The target is a CUB domain from the cubilin homolog of the fruit fly Drosophila melanogaster. The site spans several beta strands and their neighboring loops, and the binder is an 80-residue minibinder with three helices.

Target sequence: CGGVYTAKEGTISESSTANTEPGGVSCEYEIHLAVGEQVVIQFARLELDPLDCLEVLDITDEGGSILQEKICGSDASRLNPPTFTSEFNRLKIKFYARAGSFQLNYRMA

Starting binder sequence: GNIEEHLYFMHNFIETMTIKELERYIEAIEDYMDEYEGLIEEAEEEGDEKELKFDEEQYEVLETMLEMTEKRYEEALAAQ

Here is the predicted structure of the unmutated complex.
């Protein structure tokens, strides 16, 4: 799981099966567009078990991370995020899942 | 990844949790531990050694996750 995505649009998805790995899976995805371009993401599906979490991070020009969104299944108030637009050209998704899954679509803004 | 990689990744997630988020996460871990205690008992009664091993491994991971999260929770309370 995980990867780096450089196309100007695409789909990132993950289906996790908790019964195959003790502790689940830990995956990192990066959308890396050209400098000056921004990323728009939209979750088509986001399903989180109570121990699953997903983070969305902007990556600055200096390589620093800015946490923009943290969604955990233990906090049901955040389970249907709307469309998000990055501030920078690199957007990282971190996904820690025992049973959860997601599908997101992205495009250049 | 192995169990150590998953626990390392989890450690990073719990570092950013608020006290309320940590409380909810602890509660969720404990709920899963209760579920696996029942599954372990069922597997023992049925003599299903493959299921027993899997359920015991899951329980051990959850115990470690609880210890890590409780330690972070205590640190967060002390920093208030």
């Amino acid at each position: 799981c995980g990867g780096v995505y450089t196309a100007k649009e695409g789909t990132i998805s993950e289906s996790s099966t908790a019964n195959t790995e003790p502790g689940g899976v830990s995956c990192e995805y990066e959308i890396h567009l050209a400098v000056g371009e921004q990323v728009v993401i939209q979750f088509a599906r986001l399903e989180l078990d109570p121990l699953d979490c997903l983070e969305v991070l902007d990556i600055t020009d200096e390589g620093g991370s800015i946490l923009q969104e943290k969604i955990c299944g233990s906090d049901a108030s955040r389970l249907n995020p709307p469309t998000f637009t990055s501030e920078f050209n690199r957007l990282k998704i971190k996904f820690y899942a025992r049973a959860g899954s997601f599908q997101l679509n992205y495009r250049m803004a | 990844g192995n169990i150590e990689e998953h626990l390392y990744f989890m450690h990073n997630f719990i570092e950013t949790m608020t006290i309320k988020e940590l409380e909810r996460y602890i509660e969720a871990i404990e709920d899963y531990m209760d579920e696996y205690e029942g599954l372990i008992e069922e597997a023992e009664e049925e003599g299903d050694e493959k299921e027993l091993k899997f359920d015991e491994e899951q329980y051990e991971v959850l115990e470690t996750m609880l210890e890590m999260t409780e330690k972070r929770y205590e640190e967060a309370l002390a920093a208030q």

Nothing here was measured: every structure and every effect on binding is a computed prediction.

At the start, the binder's first helix lies across the target's strands, around Ser26, Cys53 and Tyr96. Helix 2 meets target Leu51 and Asp75, and helix 3 reaches target Pro22. Each mutant is made from, and compared with, the best design so far.

## Phe54 to Tyr

Problem: Binder Phe54, in helix 3, has no lasting contact with the target. What happens when it becomes Tyr?

Solution: Predicted binding is about the same, and Phe stays. The tyrosine only grazes target Asn19 and Thr20, probably too lightly for its hydroxyl to matter.

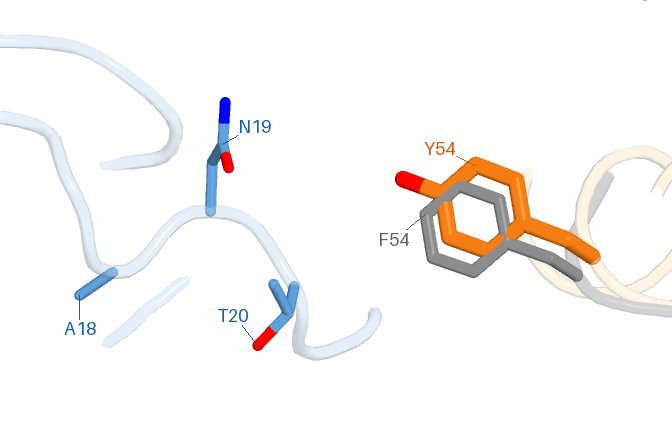
Phe54 to Tyr near target Ala18, Asn19 and Thr20, with the old side chain gray, the new one orange and target residues blue. Dashes in these pictures mark polar contacts in a single prediction; some don't hold up in repeat predictions, and the text doesn't count them.

## Tyr32 to Ala

Problem: Binder Tyr32, in helix 2, hydrogen bonds to target Asp49 and rests against Pro50 and Leu51. What does shortening it to Ala do?

Solution: The mutation is predicted to improve binding and is carried forward. Ala32 hardly reaches target Leu51, but binder Ala28 now meets that leucine, and binder Gln58 hydrogen bonds to the backbone of target Gly23. Removing the ring may let the helices settle more comfortably.

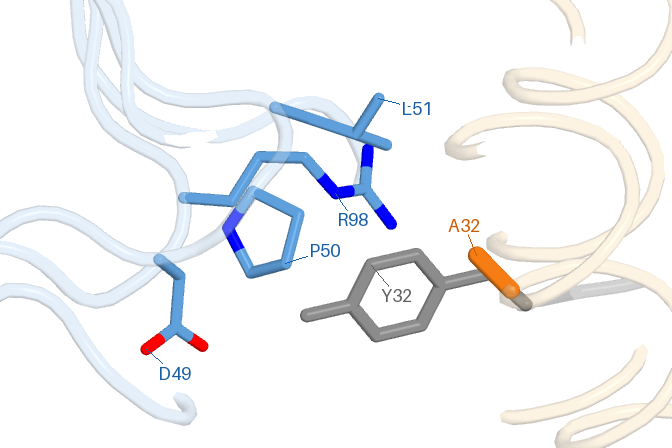
Tyr32 to Ala beside target Asp49, Pro50 and Leu51.

## Phe13 to Trp

Problem: Binder Phe13, in helix 1, sits against target Cys53, Leu54, Glu55, Lys94 and Tyr96. How does Trp fare here?

Solution: It is predicted to impair binding severely, leaving no reliable placement for the binder, so Phe stays. The double ring is probably too bulky for this patch.

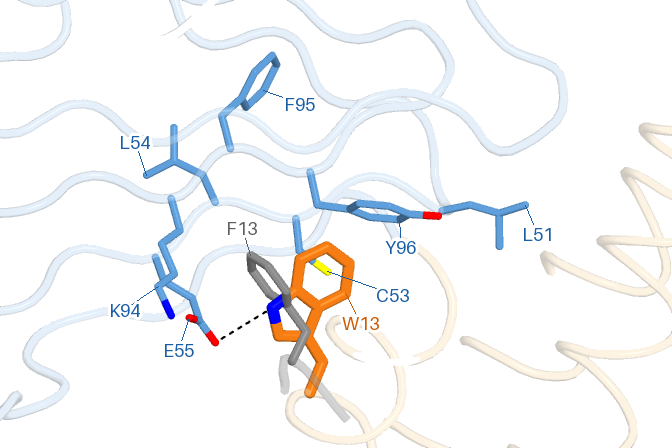
Phe13 to Trp among target Cys53, Glu55, Lys94 and Tyr96.

## Arg24 to Phe, Ile29 to Phe, Leu62 to Tyr

Problem: In binder helix 2, Arg24 forms a salt bridge with target Asp75 and Ile29 touches target Leu51, while Leu62 in helix 3 meets target Arg98. What if they become Phe, Phe and Tyr, respectively?

Solution: Together they are predicted to impair binding greatly, and none is kept. No dependable complex emerges. The lost charge pair or crowding by the rings could be responsible, but their effects cannot be separated.

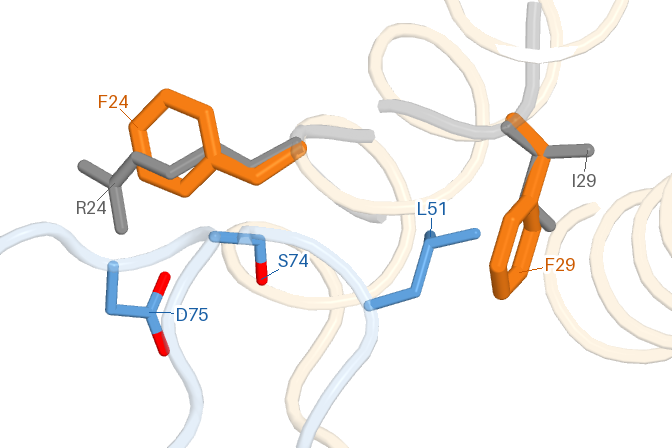
Arg24 to Phe and Ile29 to Phe, overlaid on the earlier design's pose, with target Leu51, Ser74 and Asp75.

## Asn12 to Tyr

Problem: Binder Asn12, in helix 1, just brushes target Glu55 and Lys94. What does Tyr do in its place?

Solution: This mutation is predicted to impair binding and is dropped. Tyr12 brushes the same residues, while binder Gln58 trades its hydrogen bond to target Gly23 for contact with Pro22. The local contacts do not explain the result, though the binder may have shifted.

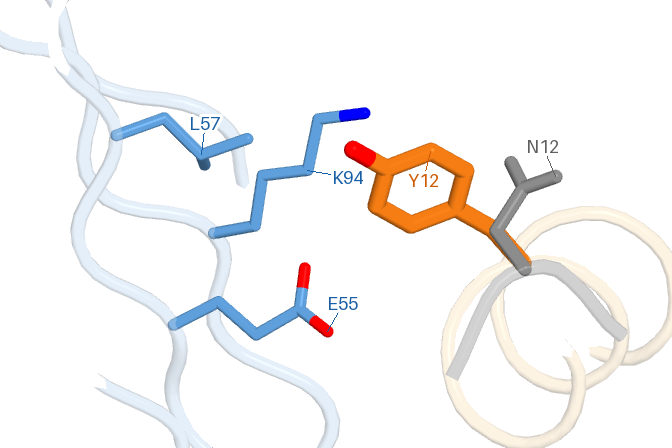
Asn12 to Tyr near target Glu55, Leu57 and Lys94.

## Phe13 to Asn

Problem: The ring of binder Phe13 covers the patch around target Cys53 and Tyr96. What follows if it becomes Asn?

Solution: Predicted binding is badly impaired, with no trustworthy docking, and Phe remains. A short polar amide probably cannot replace the ring's nonpolar surface.

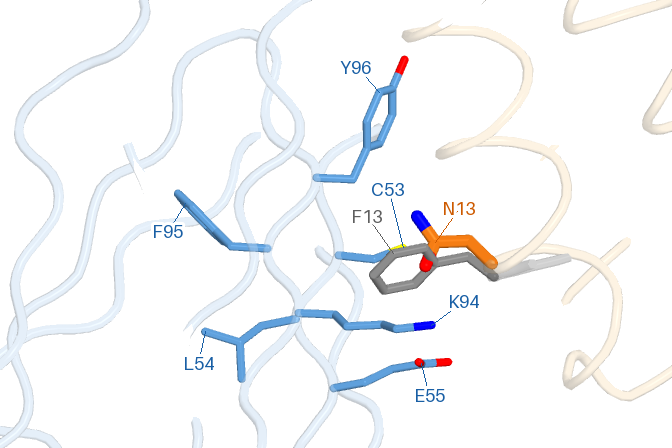
Phe13 to Asn, overlaid on the earlier design's pose, with target Cys53, Glu55 and Tyr96.

## Arg24 to Lys

Problem: Binder Arg24 pairs with the negative charge of target Asp75. Does changing it to Lys matter?

Solution: Binding is predicted to be essentially unchanged, so Arg stays. Lys makes the same salt bridge, suggesting that either long, positive side chain serves.

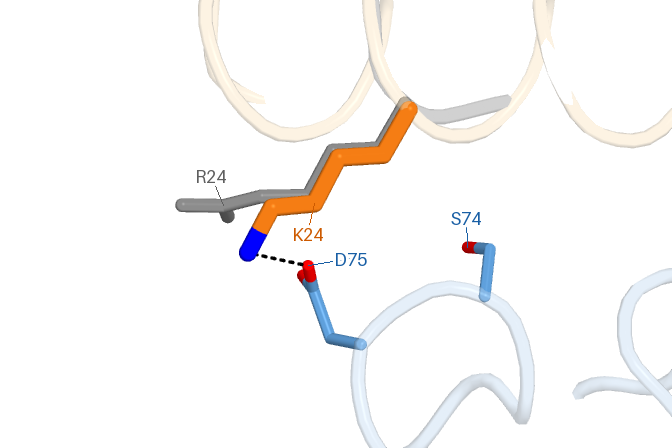
Arg24 to Lys beside target Ser74 and Asp75.

## Gly1 to Val, Met17 to Ser, Tyr25 to Leu

Problem: The backbone of the binder's terminal Gly1 hydrogen bonds to target Glu21, and binder loop residue Met17 skims target Cys53, Lys70 and Cys72. Binder Tyr25, in helix 2, lies against target Leu51 and hydrogen bonds to its backbone. What if they become Val, Ser and Leu, respectively?

Solution: The combination is predicted to impair binding sharply and is discarded. The binder's position becomes uncertain. Leu cannot make tyrosine's hydrogen bond, a plausible cause, but the other mutations may contribute.

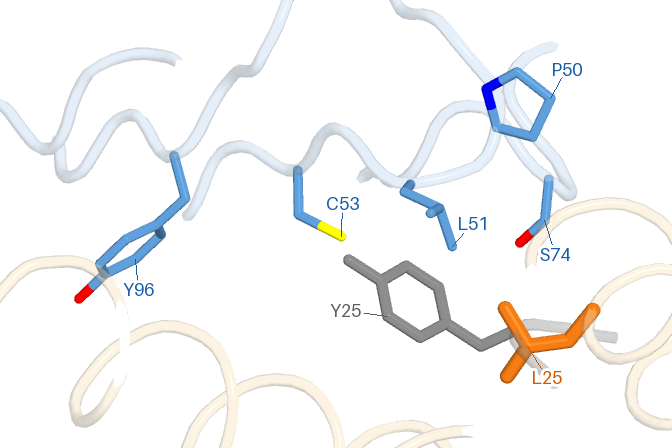
Tyr25 to Leu near target Pro50, Leu51 and Cys53.

## Gln58 to Glu

Problem: Binder Gln58, in helix 3, hydrogen bonds to target Arg98 and the backbone of target Gly23. What is the effect of Glu, similar in shape but negatively charged?

Solution: Glu is predicted to improve binding, making this the best design so far. It keeps the Gly23 bond, forms a salt bridge with Arg98 and touches target Pro22. The charge pair is the likely reason, although contacts also shift elsewhere: binder Phe54 reaches target Glu21, and binder Val61 leaves Pro22.

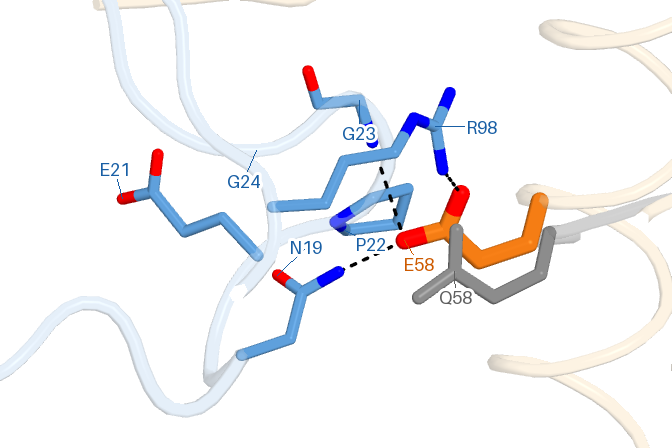
Gln58 to Glu with target Pro22, Gly23 and Arg98.

## Phe9 to Tyr

Problem: Binder Phe9, in helix 1, lies against target Ser26, Glu28, Lys94 and Tyr96. What does adding a hydroxyl to make Tyr do?

Solution: It is predicted to impair binding heavily and is not kept. The ring still meets Ser26 and Glu28 but loses Lys94 and Tyr96, perhaps moving to accommodate the hydroxyl.

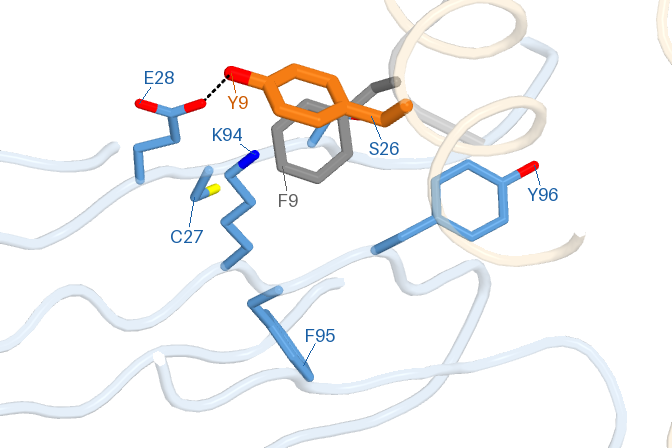
Phe9 to Tyr among target Ser26, Glu28, Lys94 and Tyr96.

## Phe9 to Ala, Phe13 to Met, Leu62 to Ile

Problem: Binder Phe9 and Phe13 share target Lys94 and Tyr96 among their contacts, and binder Leu62 touches target Arg98. What if they become Ala, Met and Ile, respectively?

Solution: The set is predicted to improve binding, and all three are carried forward. Ala9 touches target Tyr96, Met13 covers target Cys53, Glu55 and Tyr96, and Ile62 stays against Arg98.

Elsewhere, binder Glu21 no longer sits near the like charge of target Asp75, and binder His6 moves a hydrogen bond from the backbone of target Gly24 to that of Gly23. Slimmer side chains may seat helix 1 better, but this mutant alone credits no single mutation.

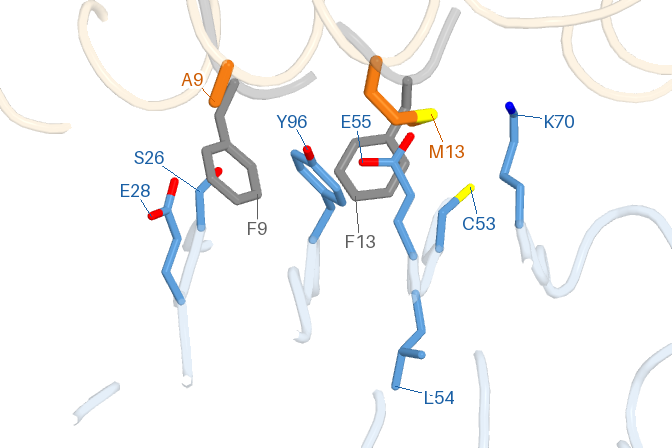
Phe13 to Met and Phe9 to Ala with target Ser26, Cys53, Glu55 and Tyr96.

## Met13 to Phe

Problem: Binder Met13 contacts target Cys53, Glu55 and Tyr96. What happens if it returns to Phe while binder Ala9 and Ile62 remain?

Solution: The reversal is predicted to impair binding strongly, so Met matters in this setting and stays. Phe touches the same residues, but binder His6 loses its hydrogen bond to target Ser26, Ile62 leaves target Arg98, and binder Glu21 again nears target Asp75. A rigid ring may tilt the binder where flexible Met adapts.

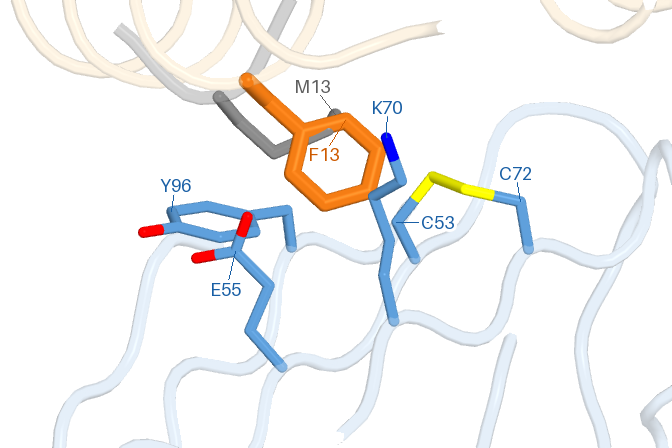
Met13 to Phe beside target Cys53, Glu55 and Tyr96.

## Tyr25 to Gly

Problem: Binder Tyr25 rests on target Leu51 and hydrogen bonds to its backbone. How does a mutant with Gly here fare?

Solution: Predicted binding is drastically impaired, no convincing complex forms, and Tyr is retained. The likely cost is losing both ring and hydroxyl, though glycine may also loosen helix 2.

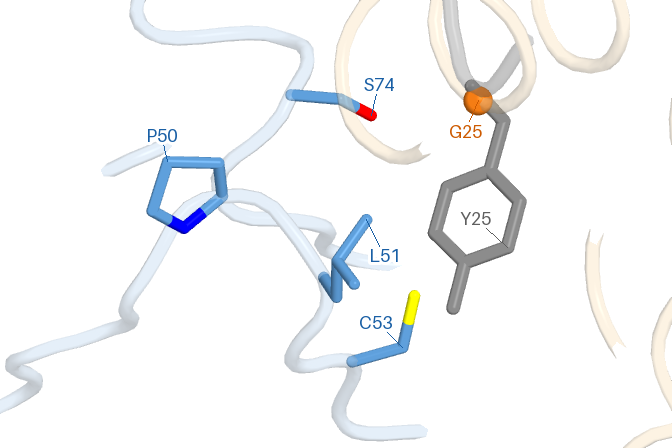
Tyr25 to Gly, overlaid on the earlier design's pose, with target Pro50, Leu51 and Cys53.

## Phe54 to Tyr in a new setting

Problem: Binder Phe54 now lies against target Asn19, Glu21 and Pro22. What does Tyr do in these surroundings?

Solution: Predicted binding again holds about level, and Phe stays. Tyr keeps Pro22 and hydrogen bonds to the backbone of target Ala18, but gives up Asn19 and Glu21, possibly an even trade.

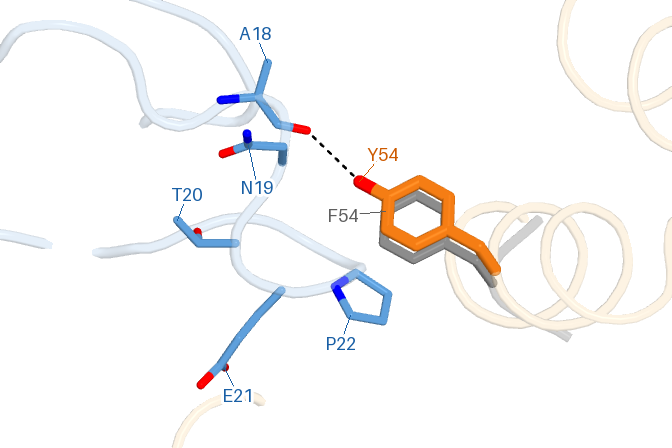
Phe54 to Tyr along target Ala18 to Pro22.

## Glu57 to Asp

Problem: Binder Glu57, in helix 3, touches target Pro22. What comes of shortening it to Asp?

Solution: The mutation is predicted to make little difference to binding, and Glu remains. Asp still reaches Pro22, so the extra length appears unimportant.

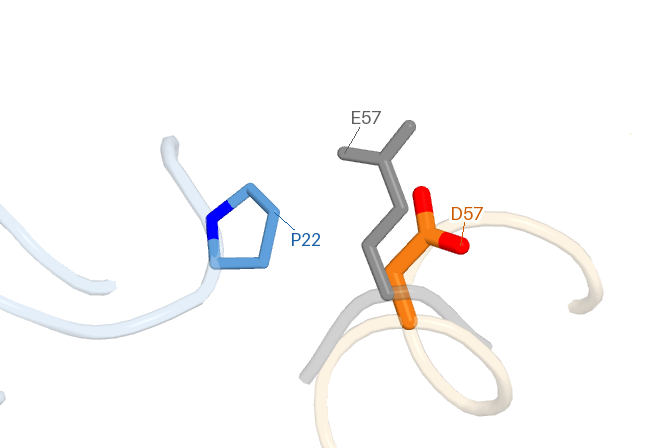
Glu57 to Asp beside target Pro22.

## Thr16 to Tyr

Problem: Binder Thr16, at the end of helix 1, hydrogen bonds to target Lys70 through both backbone and side chain. What if it becomes Tyr?

Solution: Tyr is predicted to impair binding by a wide margin, so Thr stays. The ring lies against target Glu55 and Leu67, and the Lys70 bonds disappear. Binder Met10 also leaves target Tyr96, and binder Glu21 approaches target Asp75. The new packing apparently cannot repay these costs.

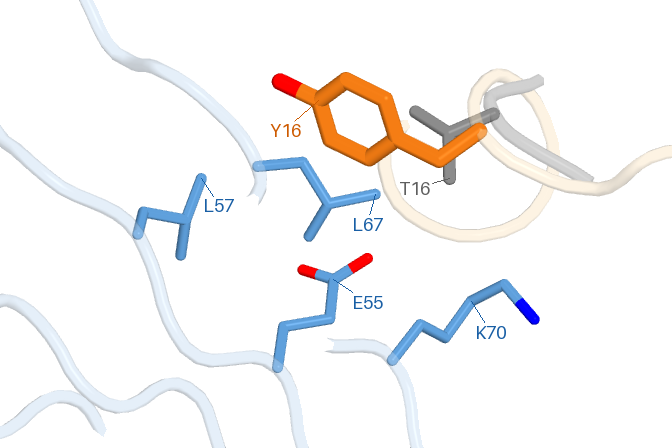
Thr16 to Tyr with target Glu55, Leu67 and Lys70.

## The best design overall

The best design combines Tyr32 to Ala, Gln58 to Glu, Phe9 to Ala, Phe13 to Met and Leu62 to Ile. Together they are predicted to improve binding greatly over the start, and the interface is modelled with confidence.

Final binder sequence: GNIEEHLYAMHNMIETMTIKELERYIEAIEDAMDEYEGLIEEAEEEGDEKELKFDEEEYEVIETMLEMTEKRYEEALAAQ

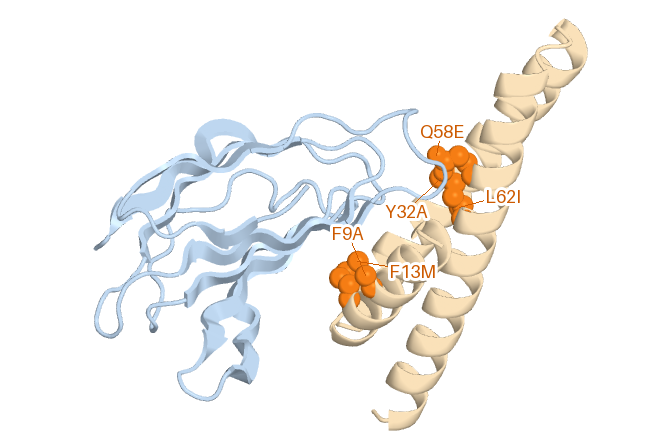
The final complex, with the target pale blue, the binder pale orange and side chains that differ from the start as orange spheres.

## What this target wants

On binder helix 1, the predictions favor modest nonpolar side chains around target Tyr96: Met10 and flexible Met13, alongside Ala9, whose own contribution was never isolated. Polar residues flank them, with binder His6 hydrogen bonding to target Gly23 and Ser26, and binder Thr16 to target Lys70.

On helix 2, they favor Tyr25 against target Leu51, a small residue at position 32, and Arg or Lys at position 24 facing target Asp75. On helix 3, they favor negative Glu58 opposite target Arg98, while binder positions 54 and 57 tolerate conservative swaps.

The changes to avoid are new or enlarged aromatic side chains at binder positions 9, 12, 13 and 16, a short polar residue at 13, and removal of the Tyr25 side chain. Arrangements that bring binder Glu21 close to target Asp75 also appear unfavorable.